Q: How does a nanobody hold a surface where greasy side chains lie right beside positively charged ones? The target is a transcriptional regulator from Alphaproteobacteria, possibly just one domain of it.
Target sequence: MTTVSTICDTLGRRAIADRVGVGLTTVSNAATSNCFPAKWYILIKAMCDEEGIECPMYLFSFVASSPVNRQQCEAVPSSEDAA
Starting nanobody: QVQLVESGGGLVQAGGSLRLSCAVSGRTEEILLMGWFRQAPGKEREFVAGILSLPGATYVADSAKGRFTISRDNAKNSVYLQMDSLKPEDTALYYCAAESNAASDYFDRIEDYDYWGQGTQVTVSS

Computed backbone of the complex, before any changes:
């Protein structure tokens, strides 16, 4: 079963951090929560395609309020949530 | 390097509709997120809607939810804001914006957007 952790193990957390432009801690946090930020999708998908591995969309926080599989990923906060 | 030009603004009566267009040119492959912002007289610029370059997921501010729809036409390098059920409080200068930086988790912060158009005026009369 593909998870954020399995993608991180295959691609390398340092490689992801460099490609996305974030620190290793930020990548580790995504793996711990089993949820990549939505903005990373175009970048992570490209890395997955290069390695020939699956990049399921449900591992990304695209949906603010969708009920299904919430344990896998939650919506990215907006300014209304963060402000 | 990325250029954004808005069009489609104008004067419309309350309850009416407008479609804004944002023509995108230059190094568009760097864009992760496109957004529409607006600024009414005497107020701060605020987020209206956004769309990810891939997979095209959209986000709409609560004030516009159910009334405004953001979409993209990759063949025309354009982003659209369909505005329905317009209210006088929607009167504002509308800006198209683009973000190429993945470091922020927010979709709706002005400071995260790297590129801006000059804006197109929308005026909704009662």
């Amino acid at each position: 079963m593909t998870t954020v952790s399995t993608i991180c193990d295959t691609l390398g957390r340092r490689a992801i951090a460099d490609r996305v432009g974030v620190g290793l801690t930020t990548v580790s946090n995504a793996a711990t929560s089993n949820c990549f930020p939505a903005k990373w999708y175009i970048l992570i998908k490209a890395m997955c395609d290069e390695e020939g591995i699956e990049c399921p969309m449900y591992l990304f926080s695209f949906v603010a309020s969708s009920p299904v599989n919430r344990q896998q990923c939650e919506a990215v906060p907006s300014s209304e949530d963060a402000a | 390097q990325v250029q954004l030009v808005e069009s489609g603004g104008g004067l419309v009566q309350a309850g009416g509709s407008l479609r804004l267009s944002c023509a995108v040119s230059g190094r568009t492959e760097e864009i992760l997120l496109m957004g529409w912002f607006r600024q009414a007289p005497g107020k701060e610029r605020e987020f209206v809607a956004g769309i990810l370059s891939l997979p095209g997921a959209t986000y709409v501010a609560d004030s516009a939810k159910g009334r405004f729809t953001i979409s993209r036409d990759n063949a025309k390098n354009s982003v659209y804001l369909q505005m329905d059920s317009l209210k006088p409080e929607d009167t504002a200068l509308y800006y198209c914006a683009a973000e190429s930086n993945a470091a922020s988790d927010y979709f709706d912060r002005i400071e995260d957007y790297d590129y801006w158009g000059q804006g197109t005026q929308v005026t909704v009369s009662s």

A: The binder has to cover the greasy parts without burying a charge that has no partner. On the target, a helix offers Ala38, Tyr41 and Ile42, with Lys39 among them, and Phe62 sits in a nearby loop. In the starting design, the second binding loop (CDR2) covers much of the greasy surface: Leu54 rests on the target's Tyr41 and Ile42, and Pro55 reaches its Phe62. The third loop (CDR3) handles the lysine, with Glu99 forming a salt bridge to the target's Lys39 and the backbones of Ser104 and Tyr106 hydrogen-bonding to it. Everything here, shapes and verdicts alike, is calculated from predicted structures; no binding has been measured.

Q: Take a mutant with Met34 to Leu in CDR1 and Asn101 to Ser in CDR3. What happens?

A: It is predicted to improve binding, and becomes the working design. Neither edit gains a contact of its own: residue 34 has no steady one before or after, and residue 101 only grazes the target's Lys39 both times. But the pose shifts. The binder's Tyr59 side chain now hydrogen-bonds to the backbone of the target's Phe62 and rests on its Ala64, while Asp105 settles against its Arg70. The gain probably comes through that shift, and the two edits can't be separated.

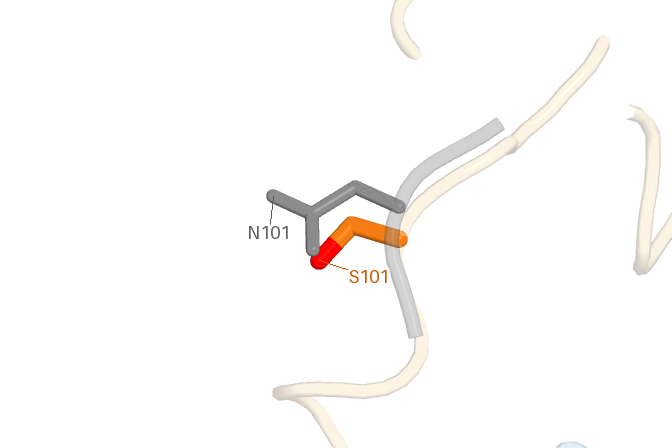
Asn101 to Ser, with the old side chain in gray and the new one in orange; no target residue, which would be blue, is close enough to be drawn. Only one of the repeated predictions is pictured each time, with dashes for its possible hydrogen bonds; the text counts only contacts that most of the models share.

Q: Now two CDR3 edits on that design: Ala102 to Thr and Asp108 to Gly?

A: A large predicted loss, so the working design stays as it was. There, Ala102's backbone hydrogen-bonds to the target's Trp40, and Asp108 brushes its Pro67 and Val68. With both edits, the prediction finds no placement it can trust, so there are no new contacts to compare. Glycine makes a backbone more flexible, which may unsettle this loop, but the share of each edit is unknown.

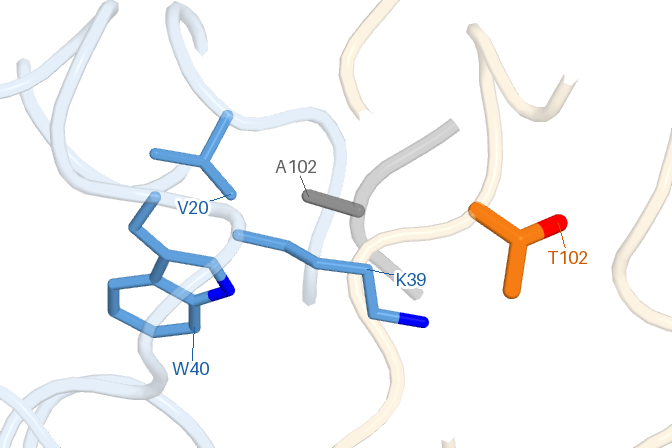
Ala102 to Thr, near the target's Val20, Lys39 and Trp40.

Q: What about Tyr59 to Phe at the end of CDR2, together with Phe107 to Gly in CDR3?

A: This mutant is expected to be a far weaker binder and is not kept. Tyr59 had its hydrogen bond to the backbone of the target's Phe62 and its contact with Ala64; Phe107 lay against the target's Lys39 and Arg70. Again no dependable pose emerges. Phenylalanine lacks the hydroxyl needed for that hydrogen bond and glycine has no side chain to offer, so both edits plausibly cost something.

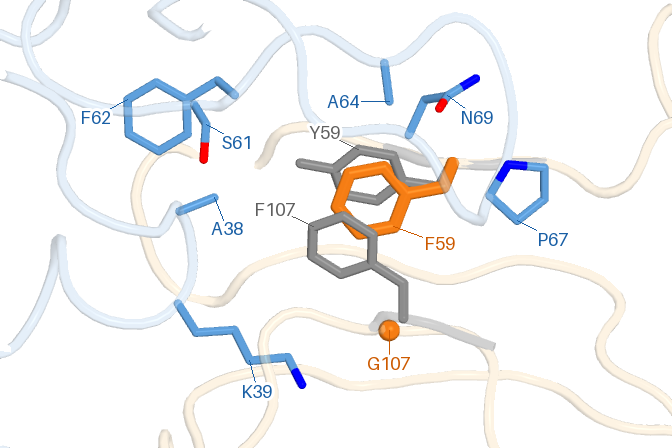
Phe107 to Gly and Tyr59 to Phe, the mutant laid onto the earlier design's pose, near the target's Lys39, Phe62, Ala64 and Pro67.

Q: Next, Glu30 to Ile in CDR1 and Ala57 to Val in CDR2?

A: The pair is predicted to be advantageous, and both edits are carried forward. Residue 30 has no steady contact either way. Ala57 merely grazed the target's Phe62, whereas Val57 rests firmly on it, perhaps because valine has more greasy surface than alanine. The pose moves too, and Phe107 gives up its contacts with the target's Lys39 and Arg70, evidently without cancelling the gain.

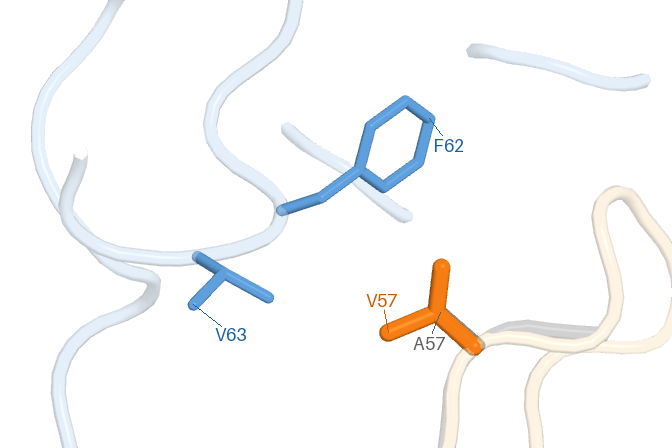
Ala57 to Val, the old binder laid onto the new pose, near the target's Phe62 and Val63.

Q: And Tyr59 to His with Tyr106 to Thr?

A: Strongly deleterious, by prediction; the working design is unchanged. In its current pose Tyr59 only skims the target's Ala38 and Phe62, and His59 actually finds a firmer contact, on Val63. Thr106 keeps the backbone hydrogen bond to the target's Lys39 that Tyr106 made. These contacts don't explain so large a fall.

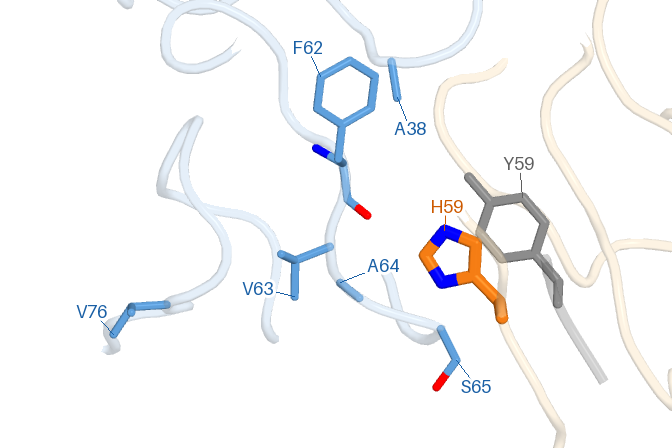
Tyr59 to His, near the target's Ala38, Phe62, Val63, Ala64 and Ser65.

Q: Suppose both edits add an aromatic ring or enlarge one: Leu54 to Tyr in CDR2 and Phe107 to Trp in CDR3?

A: That mutant is expected to be a weaker binder, and it is set aside. Tyr54 rests on the same target residues as Leu54 did, Tyr41 and Ile42. Trp107 picks up light touches on the target's Lys39 and Asn69, where Phe107 had no steady contact. Nothing in the contacts accounts for the loss; they show only that added aromatic bulk brings no predicted benefit here.

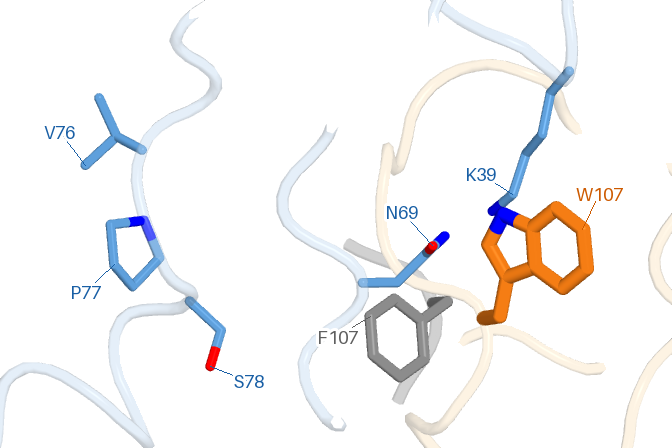
Phe107 to Trp, near the target's Lys39, Asn69, Val76, Pro77 and Ser78.

Q: Then Ser53 to Val in CDR2 and Phe107 to Thr in CDR3?

A: Binding is predicted to improve, and the working design takes on both. Ser53 only grazed the target's Ile42; Val53 lies squarely against it, a sensible match of greasy with greasy. Thr107 lightly touches the target's Ser65. The pose shifts, and the binder's Tyr59 now rests on the target's Phe62 as well. How much each edit contributes remains open.

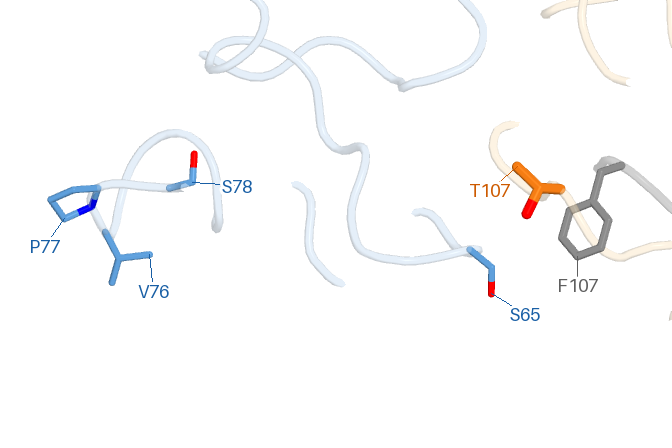
Phe107 to Thr, near the target's Ser65, Val76, Pro77 and Ser78.

Q: On this new design, how does Tyr59 to Phe fare when paired with Ala103 to Asn in CDR3?

A: It is predicted to impair binding, so neither edit is kept. Tyr59 was hydrogen-bonding to the backbone of the target's Phe62 and resting on its ring. Phe59 has no hydroxyl, so the hydrogen bond goes, and only faint contact with the target's Phe62 and Ser65 remains. That may well be the main cost, since residue 103 changes little: it brushes the target's Val22 before, and Gly21 and Val22 after.

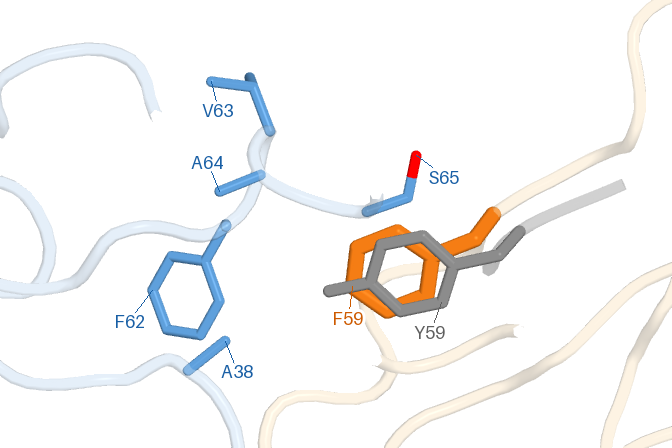
Tyr59 to Phe, near the target's Ala38, Phe62, Val63, Ala64 and Ser65.

Q: Leu33 to Gly in CDR1 with Tyr106 to Leu in CDR3?

A: A severe predicted loss; the working design stands. Leu33's slight touch on the target's Lys39 disappears. Leu106 keeps the backbone hydrogen bond to that lysine but loses the contact Tyr106 had with the target's Ser66 and Pro67. The pose also shifts, costing Tyr59 both its hydrogen bond and its packing at the target's Phe62. Losing so much contact at once could explain the drop, though not which edit began it.

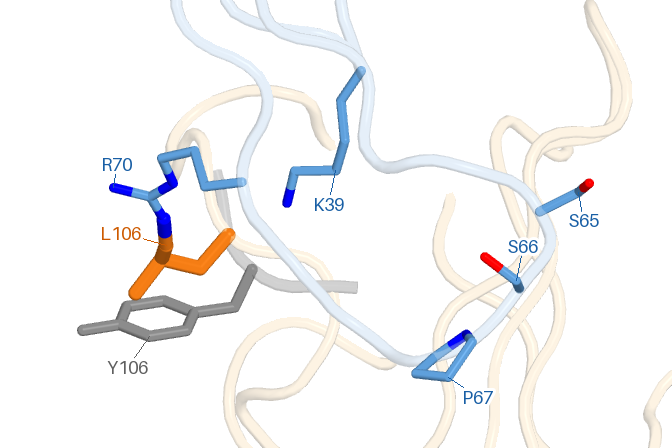
Tyr106 to Leu, near the target's Lys39, Ser65, Ser66, Pro67 and Arg70.

Q: Would one more carbon at position 57 matter? The mutant is Val57 to Ile, with Asp112 to Ser in CDR3.

A: The combination is predicted to be damaging and goes no further. Ile57 still rests on the target's Phe62, as Val57 did. Asp112 loses its light touch on the target's Lys39, and after a shift in pose Ala102's backbone no longer hydrogen-bonds to Trp40. Removing a negative charge near a lysine may contribute, but the extra bulk at 57 can't be ruled out.

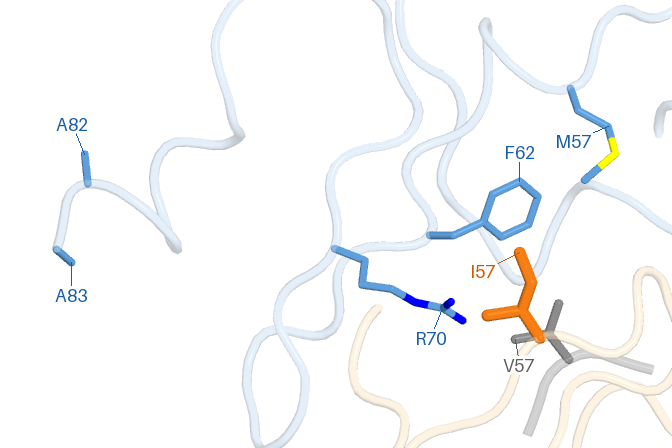
Val57 to Ile, near the target's Met57, Phe62, Arg70, Ala82 and Ala83.

Q: Here is one that adds a negative charge instead: Ser104 to Asp, with Tyr106 to Thr, both in CDR3.

A: Even so, it is expected to bind less well than the working design, which is retained. Both residues keep their backbone hydrogen bonds to the target's Lys39, and no salt bridge appears. What goes is Tyr106's contact with the target's Ser66 and Pro67, along with Tyr59's packing on Phe62. Those lost contacts are a plausible cause.

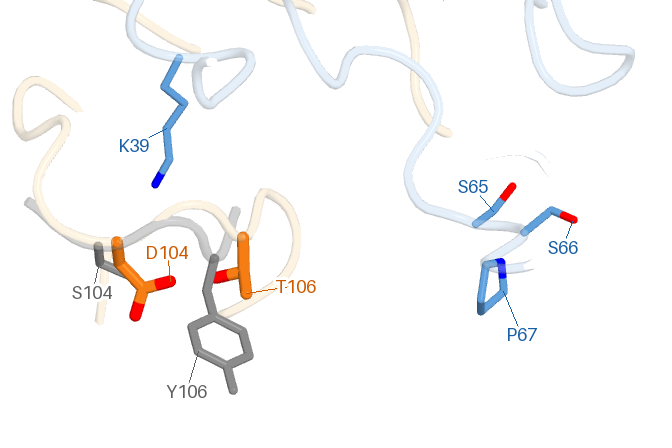
Tyr106 to Thr and Ser104 to Asp, near the target's Lys39, Ser65, Ser66 and Pro67.

Q: Pro55 to Ile in CDR2 and Thr107 to Ile in CDR3 would both add greasy surface. Do they help?

A: No: the mutant is predicted to be far worse and is dropped. Yet Ile55 covers the same target residues as Pro55, namely Tyr41, Met57 and Phe62. Ile107 swaps a faint touch on Ser65 for firm contact with the target's Ala64, and Leu54 even gains contact with Lys45. The contacts leave this result unexplained, a reminder that more contact need not mean a better prediction.

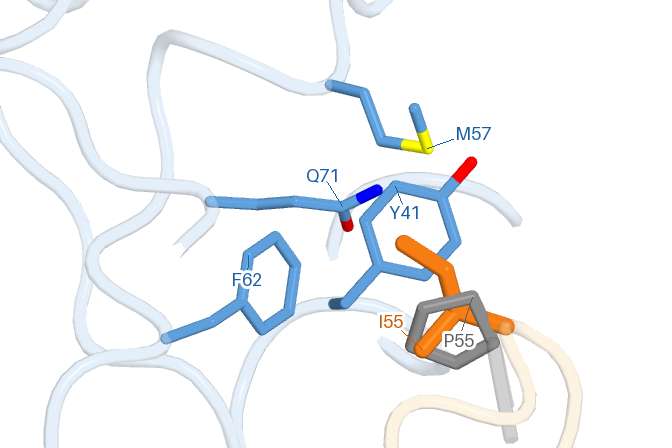
Pro55 to Ile, near the target's Tyr41, Met57, Phe62 and Gln71.

Q: What if Ile31 becomes Phe in CDR1 while Tyr59 becomes Ile?

A: Binding is predicted to suffer badly, and the working design is left alone. Residue 31 grazes the target's Ile42 in both versions. Ile59, however, has no steady contact, so the hydrogen bond and packing at the target's Phe62 are both gone, and Val53 comes away from Ile42 as the pose moves. Isoleucine has neither the hydroxyl nor the ring of tyrosine, which fits the loss.

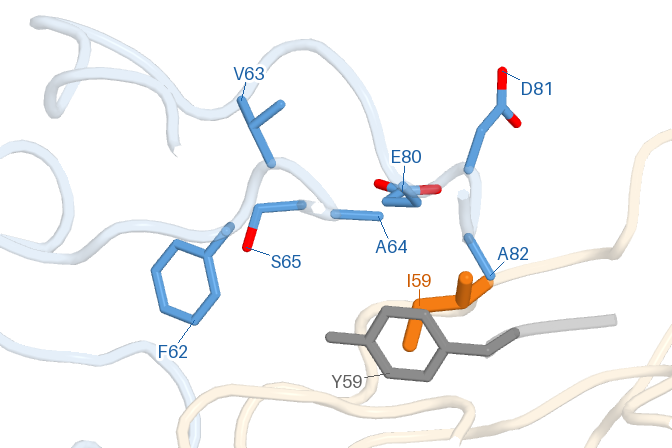
Tyr59 to Ile, near the target's Phe62, Val63, Ala64, Ser65 and Glu80.

Q: Does a larger ring suit position 106? This mutant has Tyr106 to Trp, plus Leu32 to Pro in CDR1.

A: Together they are predicted to be deleterious, and neither is adopted. Trp106 keeps the backbone hydrogen bond to the target's Lys39 but not the contact with Ser66 and Pro67, so a ring alone doesn't secure that spot. Pro32 trades Leu32's packing on the target's Leu43 for light touches on Lys39 and Ile42. Ile30 gains contact with Ile42 and Leu43, and Ala102 with Lys39, while Asp105 leaves Pro37. On balance the lost contacts may matter more.

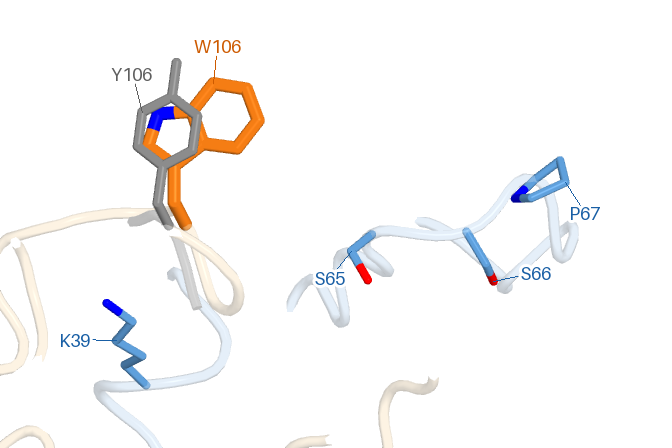
Tyr106 to Trp, near the target's Lys39, Ser65, Ser66 and Pro67.

Q: Two CDR2 edits next: Leu52 to Glu and Val57 to Leu?

A: This is expected to be a much weaker binder, and the working design is unchanged. Leu52 rests on the target's Ala38, Lys39 and Phe62, and Val57 on Phe62. With both replaced, no reliable pose is found. A charged side chain is a poor substitute for leucine against Ala38 and Phe62, even with a lysine nearby, though Leu57 may share the blame.

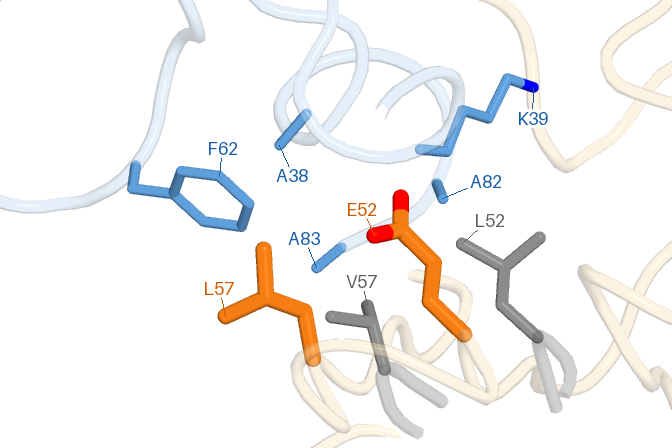
Leu52 to Glu and Val57 to Leu, near the target's Ala38, Lys39, Phe62, Ala82 and Ala83.

Q: And Asp105 to Gly with Thr107 to Met, both in CDR3?

A: Another heavy predicted loss, and neither edit is taken up. Asp105 lies against the target's Pro37, and Thr107 lightly touches its Ser65. The mutant yields no pose worth trusting. Glycine has no side chain to place against Pro37, which may be part of the reason; methionine's effect can't be isolated.

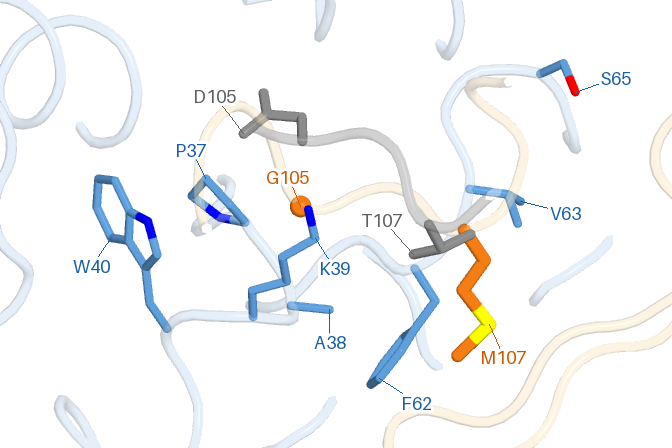
Asp105 to Gly and Thr107 to Met, near the target's Pro37, Lys39, Trp40, Phe62 and Ser65.

Q: Where does that leave the working design?

A: The best design overall is the one that gained Val53 and Thr107, on top of Leu34, Ser101, Ile30 and Val57. It is predicted to be a far stronger binder than the starting nanobody.
Best design: QVQLVESGGGLVQAGGSLRLSCAVSGRTEIILLLGWFRQAPGKEREFVAGILVLPGVTYVADSAKGRFTISRDNAKNSVYLQMDSLKPEDTALYYCAAESSAASDYTDRIEDYDYWGQGTQVTVSS

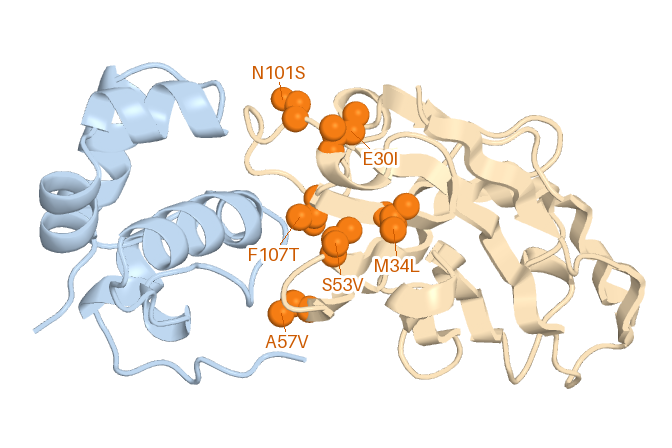
The whole complex, with the target in pale blue, the binder in pale orange, and the side chains that differ from the start as orange spheres.

Q: So what does this target want from a binder?

A: The predictions favor a greasy CDR2 surface. Leu52, Val53, Leu54, Pro55 and Val57 together cover the target's Ala38, Tyr41, Ile42, Met57 and Phe62. Compact aliphatic side chains look right at 53 and 57, but isoleucine or leucine at 57 came with losses, each alongside another edit. A charge at 52 and a tyrosine at 54 also look unwise, with the same caveat.

Position 59 favors tyrosine, which can both hydrogen-bond to the backbone of the target's Phe62 and rest on its ring. Phenylalanine, histidine and isoleucine all appeared in weaker mutants, though never alone.

In CDR3, the target's Lys39 calls for Glu99's negative charge and for the backbone hydrogen bonds from Ser104 and Tyr106. Keep tyrosine at 106: threonine, leucine and tryptophan all preserved its backbone bond, yet every mutant carrying them was predicted to be worse. Asp105 is worth keeping against Pro37, and threonine is the best choice seen at 107, where glycine, tryptophan, isoleucine and methionine all came with losses. In CDR1, Leu32 against the target's Leu43 seems better left alone.

Above all, avoid trading away a well-placed contact for sheer bulk or an extra charge. Since every mutant carried two edits, these remain preferences to test one at a time.